# Design review: a minibinder for a carboxymuconolactone decarboxylase-like protein

The target is a carboxymuconolactone decarboxylase-like domain-containing protein. Its site spans helices and neighbouring loops, mixing hydrophobic side chains with polar and charged ones.

Target sequence: MTTNENSNETYAPAPEQRFSMPDQAPEWYRAMIDLDRVSRGSVDPVLGELVRTRASQINGCAFCLDMHTVDARKNGEQEHRLHTLAAWRETPYFTVKERAALALTEAVTLVTTGHVPDEVYQEAAKHFEPQELAHLIAIIITINAWNRIAITTRLSPAPKRG

Starting binder, 71 residues: SYKKMYQEVEQYFFMHDPREALEFLAEMLEDLEENGDPNDPKLQRLLDFIRFLMEVLRERIAEEEEDEDDD

Predicted complex (target, then binder):
């Protein structure tokens, strides 16, 4: 029974998912999940969710934005940091180490526009030990892959309950 | 169809609470095992995929409990 809702308050449905990767390429999809798990190595979880959220903002991935903003909040992230993340350069809300990671995230995500400039890479290398830097690069690449899967197949976040 | 079942599996796996995700996947697995055609290889692949995801969720839950205990 759906009929008693005010039509001005009815939510429009998300676009229908067009394709299922695990249905058609299950072994590849399992490998993708394993890749995601191992990519989370030595990077601080709070920073990891900032990276995943920022890449997802740039790529316009609603599914990943919903997931990673919730996960960031579970890790203790502050609302004002998430709300201003897209404009992080203009805020005093992120540490020098976080800013270095965010700059690298943007460069790698937008790789076709300017690759990864030396100054962006060198600033990250100042603040991340080699293993930590490798995992930072890995989480950036991995979230970009998830963004592309979700966008290509139109995977949308589930409706929220009031 | 299996496409819709895979979509449902994805939605459950990516739920914010891994314990809740595990419960929904377990219910789905049980229902498919009871009501599905055991001779359908597509069903067997789906069951294997669900079992894999449940194991990933169990590992995630165990890691969360270790972190909580360390506080």
């Amino acid at each position: 029974m759906t009929t008693n809702e005010n039509s001005n308050e009815t939510y429009a449905p998300a676009p229908e998912q067009r394709f299922s990767m695990p249905d058609q390429a299950p072994e590849w999809y399992r490998a993708m999940i394993d890749l995601d798990r191992v990519s989370r190595g030595s990077v601080d979880p709070v920073l990891g969710e900032l990276v995943r959220t920022r890449a997802s903002q740039i790529n316009g991935c609603a599914f990943c934005l919903d997931m990673h903003t919730v996960d960031a909040r579970k890790n203790g992230e502050q609302e004002h940091r998430l709300h201003t993340l897209a404009a992080w350069r203009e805020t005093p809300y992120f540490t020098v180490k976080e800013r270095a990671a965010l700059a690298l995230t943007e460069a790698v995500t937008l790789v076709t526009t300017g690759h990864v400039p030396d100054e962006v890479y060198q600033e990250a290398a100042k603040h991340f030990e080699p293993q930590e830097l490798a995992h930072l690069i890995a989480i950036i690449i991995t979230i970009n892959a998830w963004n592309r899967i979700a966008i290509t197949t139109r995977l949308s976040p589930a409706p929220k309950r009031g | 169809s299996y496409k819709k079942m895979y979509q449902e599996v994805e939605q459950y796996f990516f739920m914010h609470d891994p314990r809740e995700a595990l419960e929904f996947l377990a219910e789905m697995l049980e229902d498919l095992e009871e009501n599905g055609d055991p001779n359908d290889p597509k069903l067997q692949r789906l069951l294997d995929f669900i079992r894999f995801l449940m194991e990933v969720l169990r590992e995630r839950i165990a890691e969360e409990e270790e972190d909580e205990d360390d506080d």

All structures and binding effects described here are predicted by computation, and none has been measured.

## E10M + F52H

This candidate scores below the starting design and has no reliable pose. Originally, binder Glu10 in helix 1 hydrogen-bonds to target Gln17 and Tyr29, while binder Phe52 in helix 3 rests against target Arg30, Ile33 and Asp34. Either mutation could be responsible.

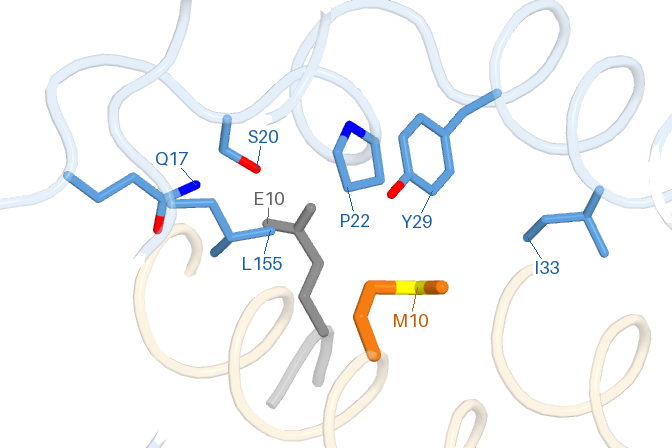
E10M near target Gln17, Pro22 and Tyr29, with the old side chain gray, the new one orange and target residues blue. Each close-up shows one of several predicted models, with close polar atoms joined by dashes; the text counts only contacts that most of the models share.

## Y6K

Lysine at position 6 scores far below the start. The binder's Tyr6, in helix 1, lies against target Pro22 and Asp23, whereas the mutant cannot be placed with confidence. A flexible, charged chain is probably a poor substitute for a ring beside proline.

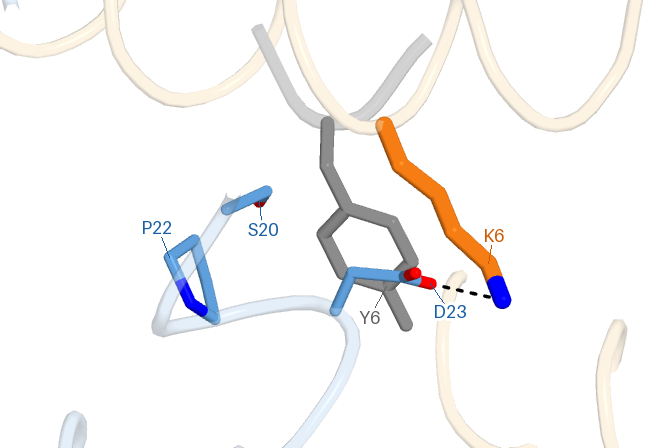
Y6K beside target Ser20, Pro22 and Asp23.

## F14I

With F14I, the design scores below the start, and its pose is uncertain. Binder Phe14, also in helix 1, meets a hydrophobic cluster of target Phe63, Met67 and Trp146, which the shorter isoleucine may be unable to span.

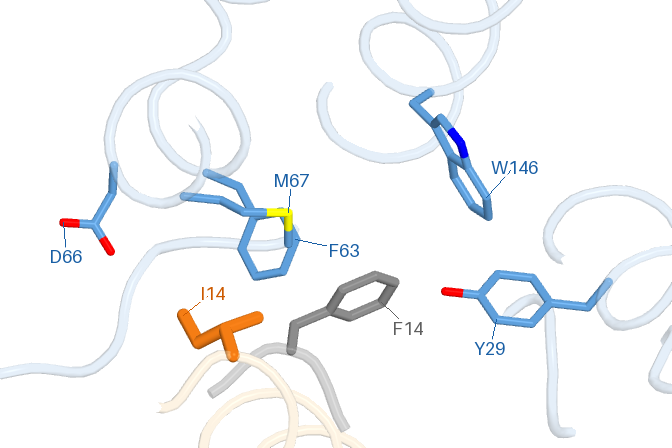
F14I with target Phe63, Met67 and Trp146.

## Y6H

Histidine scores below the original tyrosine. Binder His6 keeps target Asp23 but loses Pro22, and binder Phe52 loses target Asp34. The smaller, more polar ring seems to cover the proline less well.

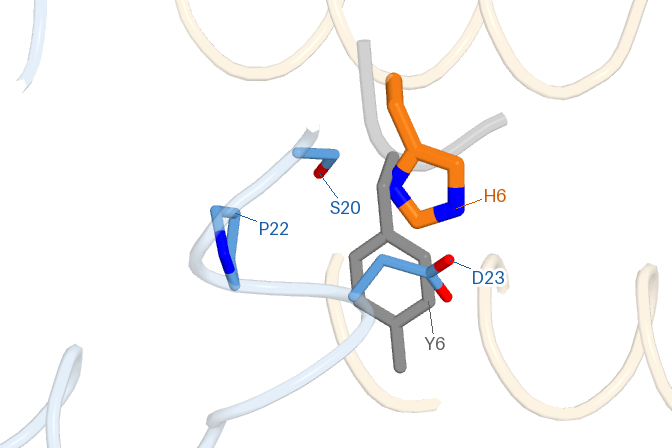
Y6H next to target Ser20, Pro22 and Asp23.

## Q7E + F52A

The pair scores below the start, which remains the best design so far. In helix 1, binder residue 7 touches target Gln17 as either glutamine or glutamate. Binder Ala52 retains target Arg30 but gives up Ile33 and Asp34, a plausible cost that cannot be separated from the added charge.

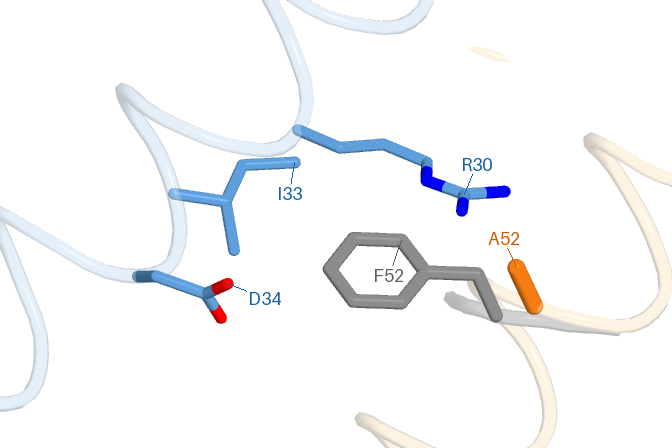
F52A alongside target Arg30, Ile33 and Asp34.

## Y6W + F52Y

Together these mutations score above the start, and both are carried forward. Binder Trp6 still covers target Pro22 and Asp23 and adds a hydrogen bond to the latter. Binder Tyr52 stays against target Arg30 and Ile33, hydrogen-bonding to Asp34 and the Arg30 backbone. Each ring thus combines packing with polar contact, and either may help. Elsewhere, binder Glu10 gains a hydrogen bond to target Ser20, and binder Glu59 loses its salt bridge to target Arg37.

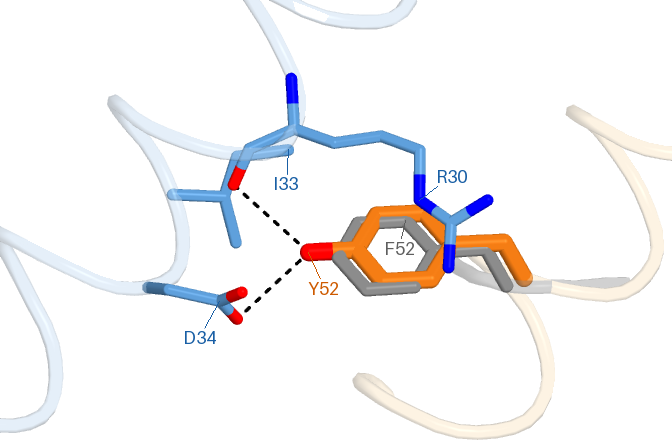
F52Y with target Arg30, Ile33 and Asp34.

## K3L

K3L scores above the best design so far and is kept. Near the start of binder helix 1, Lys3 only grazes target Asp23, whereas leucine settles along the target loop of Gln17, Arg18, Phe19 and Ser20. A compact nonpolar side chain probably buries more readily there. Other contacts shift too: binder Gln11 reaches target Ala158, and binder His16 trades a hydrogen bond with target Lys74 for one with Asp71.

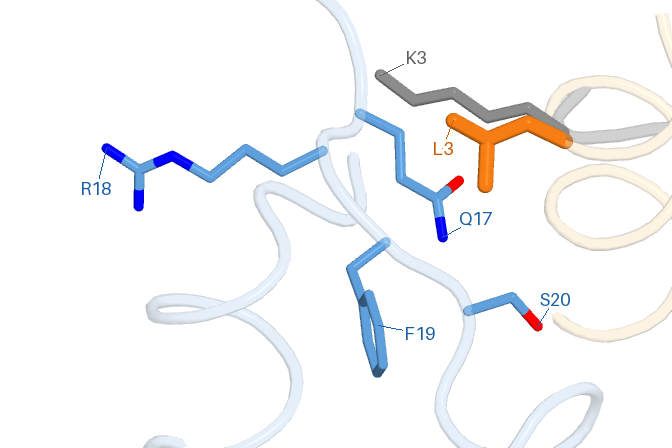
K3L by target Gln17, Arg18, Phe19 and Ser20, with the old binder overlaid on the new pose.

## E10N + H16Y

Scoring above the K3L design, this candidate becomes the best design so far. Binder Asn10 preserves the hydrogen bond to target Tyr29 and contact with Leu155, but leaves Pro22. In the binder loop after helix 1, Tyr16 stays against target Asp71 and Lys74 and hydrogen-bonds to Asn75 instead of Asp71. The gain could reflect tyrosine's longer reach, removal of a charge from largely nonpolar surroundings, or both.

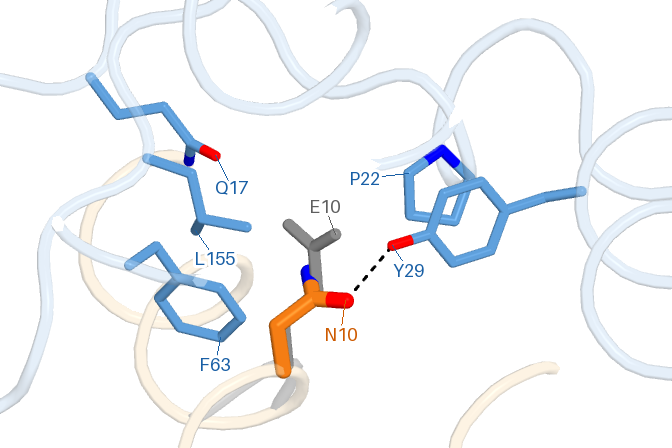
E10N among target Pro22, Tyr29 and Leu155.

## F14L

Leucine at position 14 scores far below the best design so far. It still touches target Phe63 and Met67 but misses Trp146, and binder Leu3, Gln7 and Asn10 lose contacts with the target's loops. Taken with F14I, this suggests that the cluster needs the size and flat shape of a ring as well as hydrophobicity.

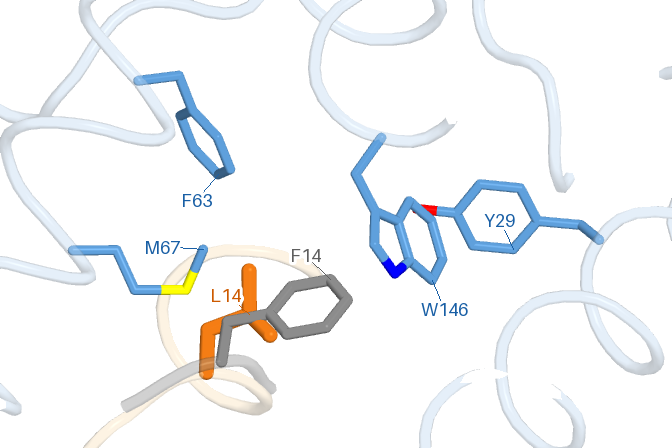
F14L facing target Phe63, Met67 and Trp146.

## Q7N + F49Y

This combination scores below the best design so far. Shortening binder Gln7 removes its hydrogen bond to the backbone of target Ser156. In helix 3, binder Phe49 contacts target Pro22, Pro26, Tyr29 and Arg30, while tyrosine keeps only Pro22 and Tyr29. Both mutations shed contacts, so neither can be singled out.

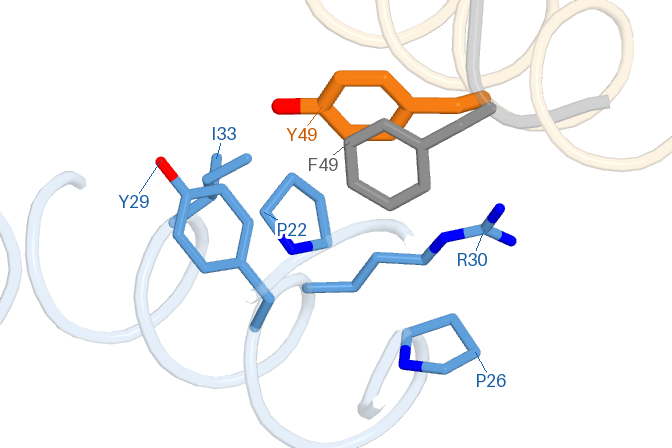
F49Y amid target Pro22, Pro26, Tyr29 and Arg30.

## F13N + Y52F

The candidate scores far below the best design so far. Contacts at the mutated positions do not explain it: binder Asn13 in helix 1 still touches target Ile33, and binder Phe52 keeps target Arg30 while adding Ile33. Asparagine may cover that isoleucine poorly, or the tyrosine hydroxyl may matter.

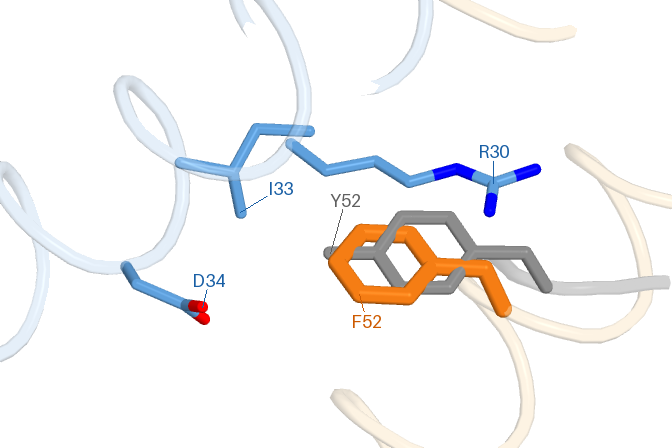
Y52F near target Arg30, Ile33 and Asp34.

## W6M + Y16R

Replacing both rings gives a design that scores far below the best design so far, with no dependable pose. Beforehand, binder Trp6 lies on target Ser20, Pro22 and Asp23, and binder Tyr16 engages target Asp71, Lys74 and Asn75. Flexible chains may fail to reproduce one or both of these broad surfaces.

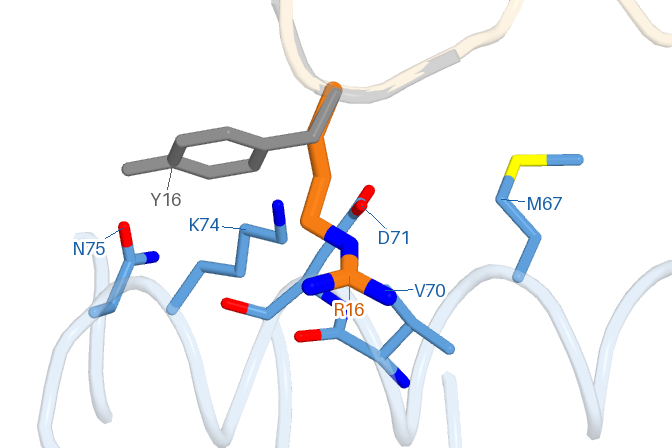
Y16R near target Asp71, Lys74 and Asn75, with the variant overlaid on the earlier design's pose.

## L3Y

Tyrosine at position 3 scores far below the leucine of the best design so far. Binder Leu3 contacts target Phe19 and Ser20 and makes a backbone hydrogen bond to Gln17, but tyrosine retains only Ser20. Binder Phe14 also loses target Phe63, hinting that the bulkier ring disturbs how helix 1 sits.

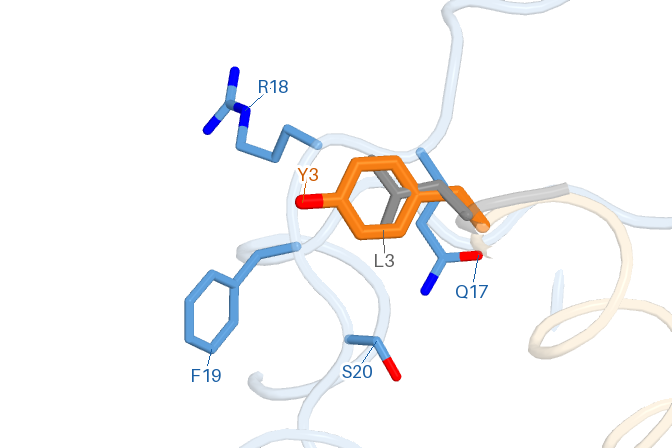
L3Y beside target Gln17, Arg18, Phe19 and Ser20.

## N10M + R45D

These mutations score below the best design so far. Binder Met10 packs against target Pro22 and Tyr29, giving up the Tyr29 hydrogen bond and the Leu155 contact. In helix 3, binder Arg45 forms a salt bridge with target Asp23, while aspartate makes no lasting contact and may be repelled. That charge reversal could mask whatever methionine contributes.

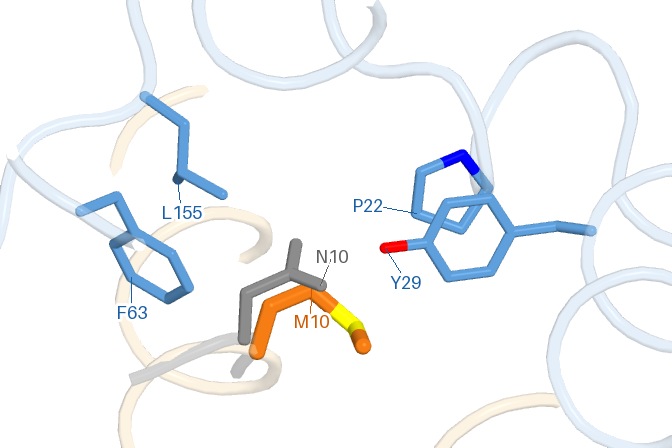
N10M with target Pro22, Tyr29 and Leu155.

## W6F

On its own, W6F scores far below the best design so far. Phenylalanine touches the same target residues as tryptophan: Ser20, Pro22 and Asp23. The losses appear elsewhere, between binder Leu3, Asn10 and Phe49 and target Gln17, Leu155 and Pro26, respectively. The larger indole may help seat the surrounding interface.

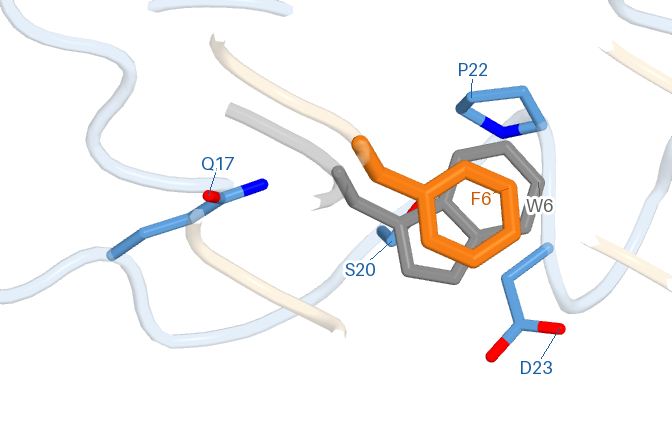
W6F against target Ser20, Pro22 and Asp23.

## N10I

Isoleucine scores above the best design so far and is retained. Binder Asn10 hydrogen-bonds to target Tyr29 and touches Leu155, whereas isoleucine nestles among Pro22, Tyr29 and Leu155. Nonpolar packing here appears to be worth more than the lost hydrogen bond.

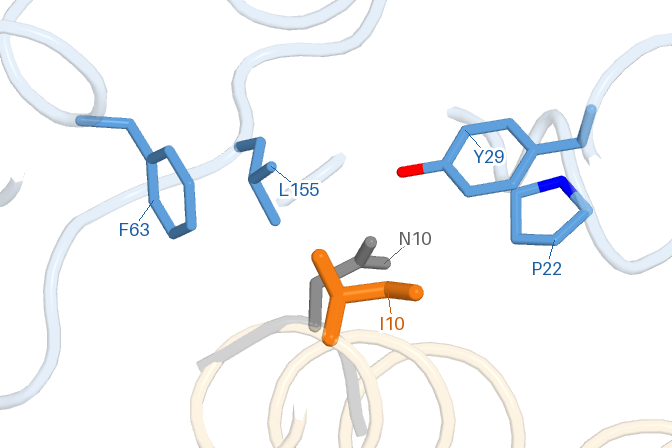
N10I among target Pro22, Tyr29, Phe63 and Leu155.

## K3L + Y6W + E10I + H16Y + F52Y

The best design overall carries these mutations and scores far above the start, with a confidently predicted interface.

Final sequence: SYLKMWQEVIQYFFMYDPREALEFLAEMLEDLEENGDPNDPKLQRLLDFIRYLMEVLRERIAEEEEDEDDD

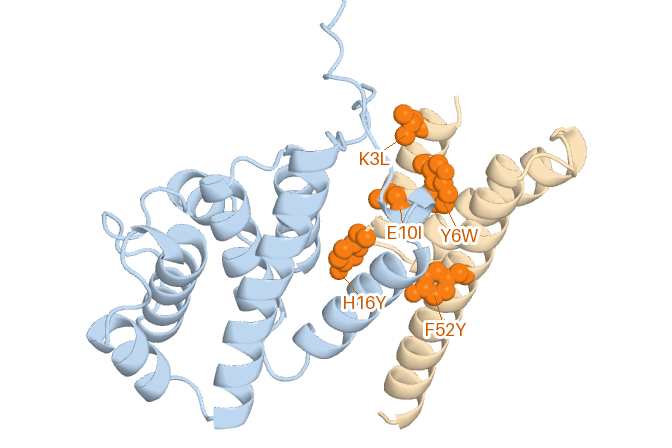
The final complex, with the target pale blue, the binder pale orange and side chains that differ from the start as orange spheres.

## What this target wants from a binder

Along binder helix 1, the predictions favor Leu3 against the target loop at Phe19 and Ser20, a large Trp6 ring over target Pro22 and Asp23, and nonpolar Ile10 among target Pro22, Tyr29 and Leu155. They also favor aromatic Phe14 against target Phe63, Met67 and Trp146. Single mutations support each choice.

Evidence for the other positions comes from paired mutations and is less certain. The favored design places binder Phe13 on target Ile33, binder Phe49 on target Pro26 and Tyr29, and binder Tyr52 on target Arg30 and Ile33. Its polar links join binder Gln7 to the target Ser156 backbone, binder Tyr16 to target Asn75, and binder Arg45 to target Asp23.

The predictions argue against lysine or tyrosine at binder position 3, smaller rings or flexible chains at 6, aliphatic residues at 14 and, tentatively, negative charge at 45. Even conservative-looking mutations such as W6F and F14L carry a large predicted cost.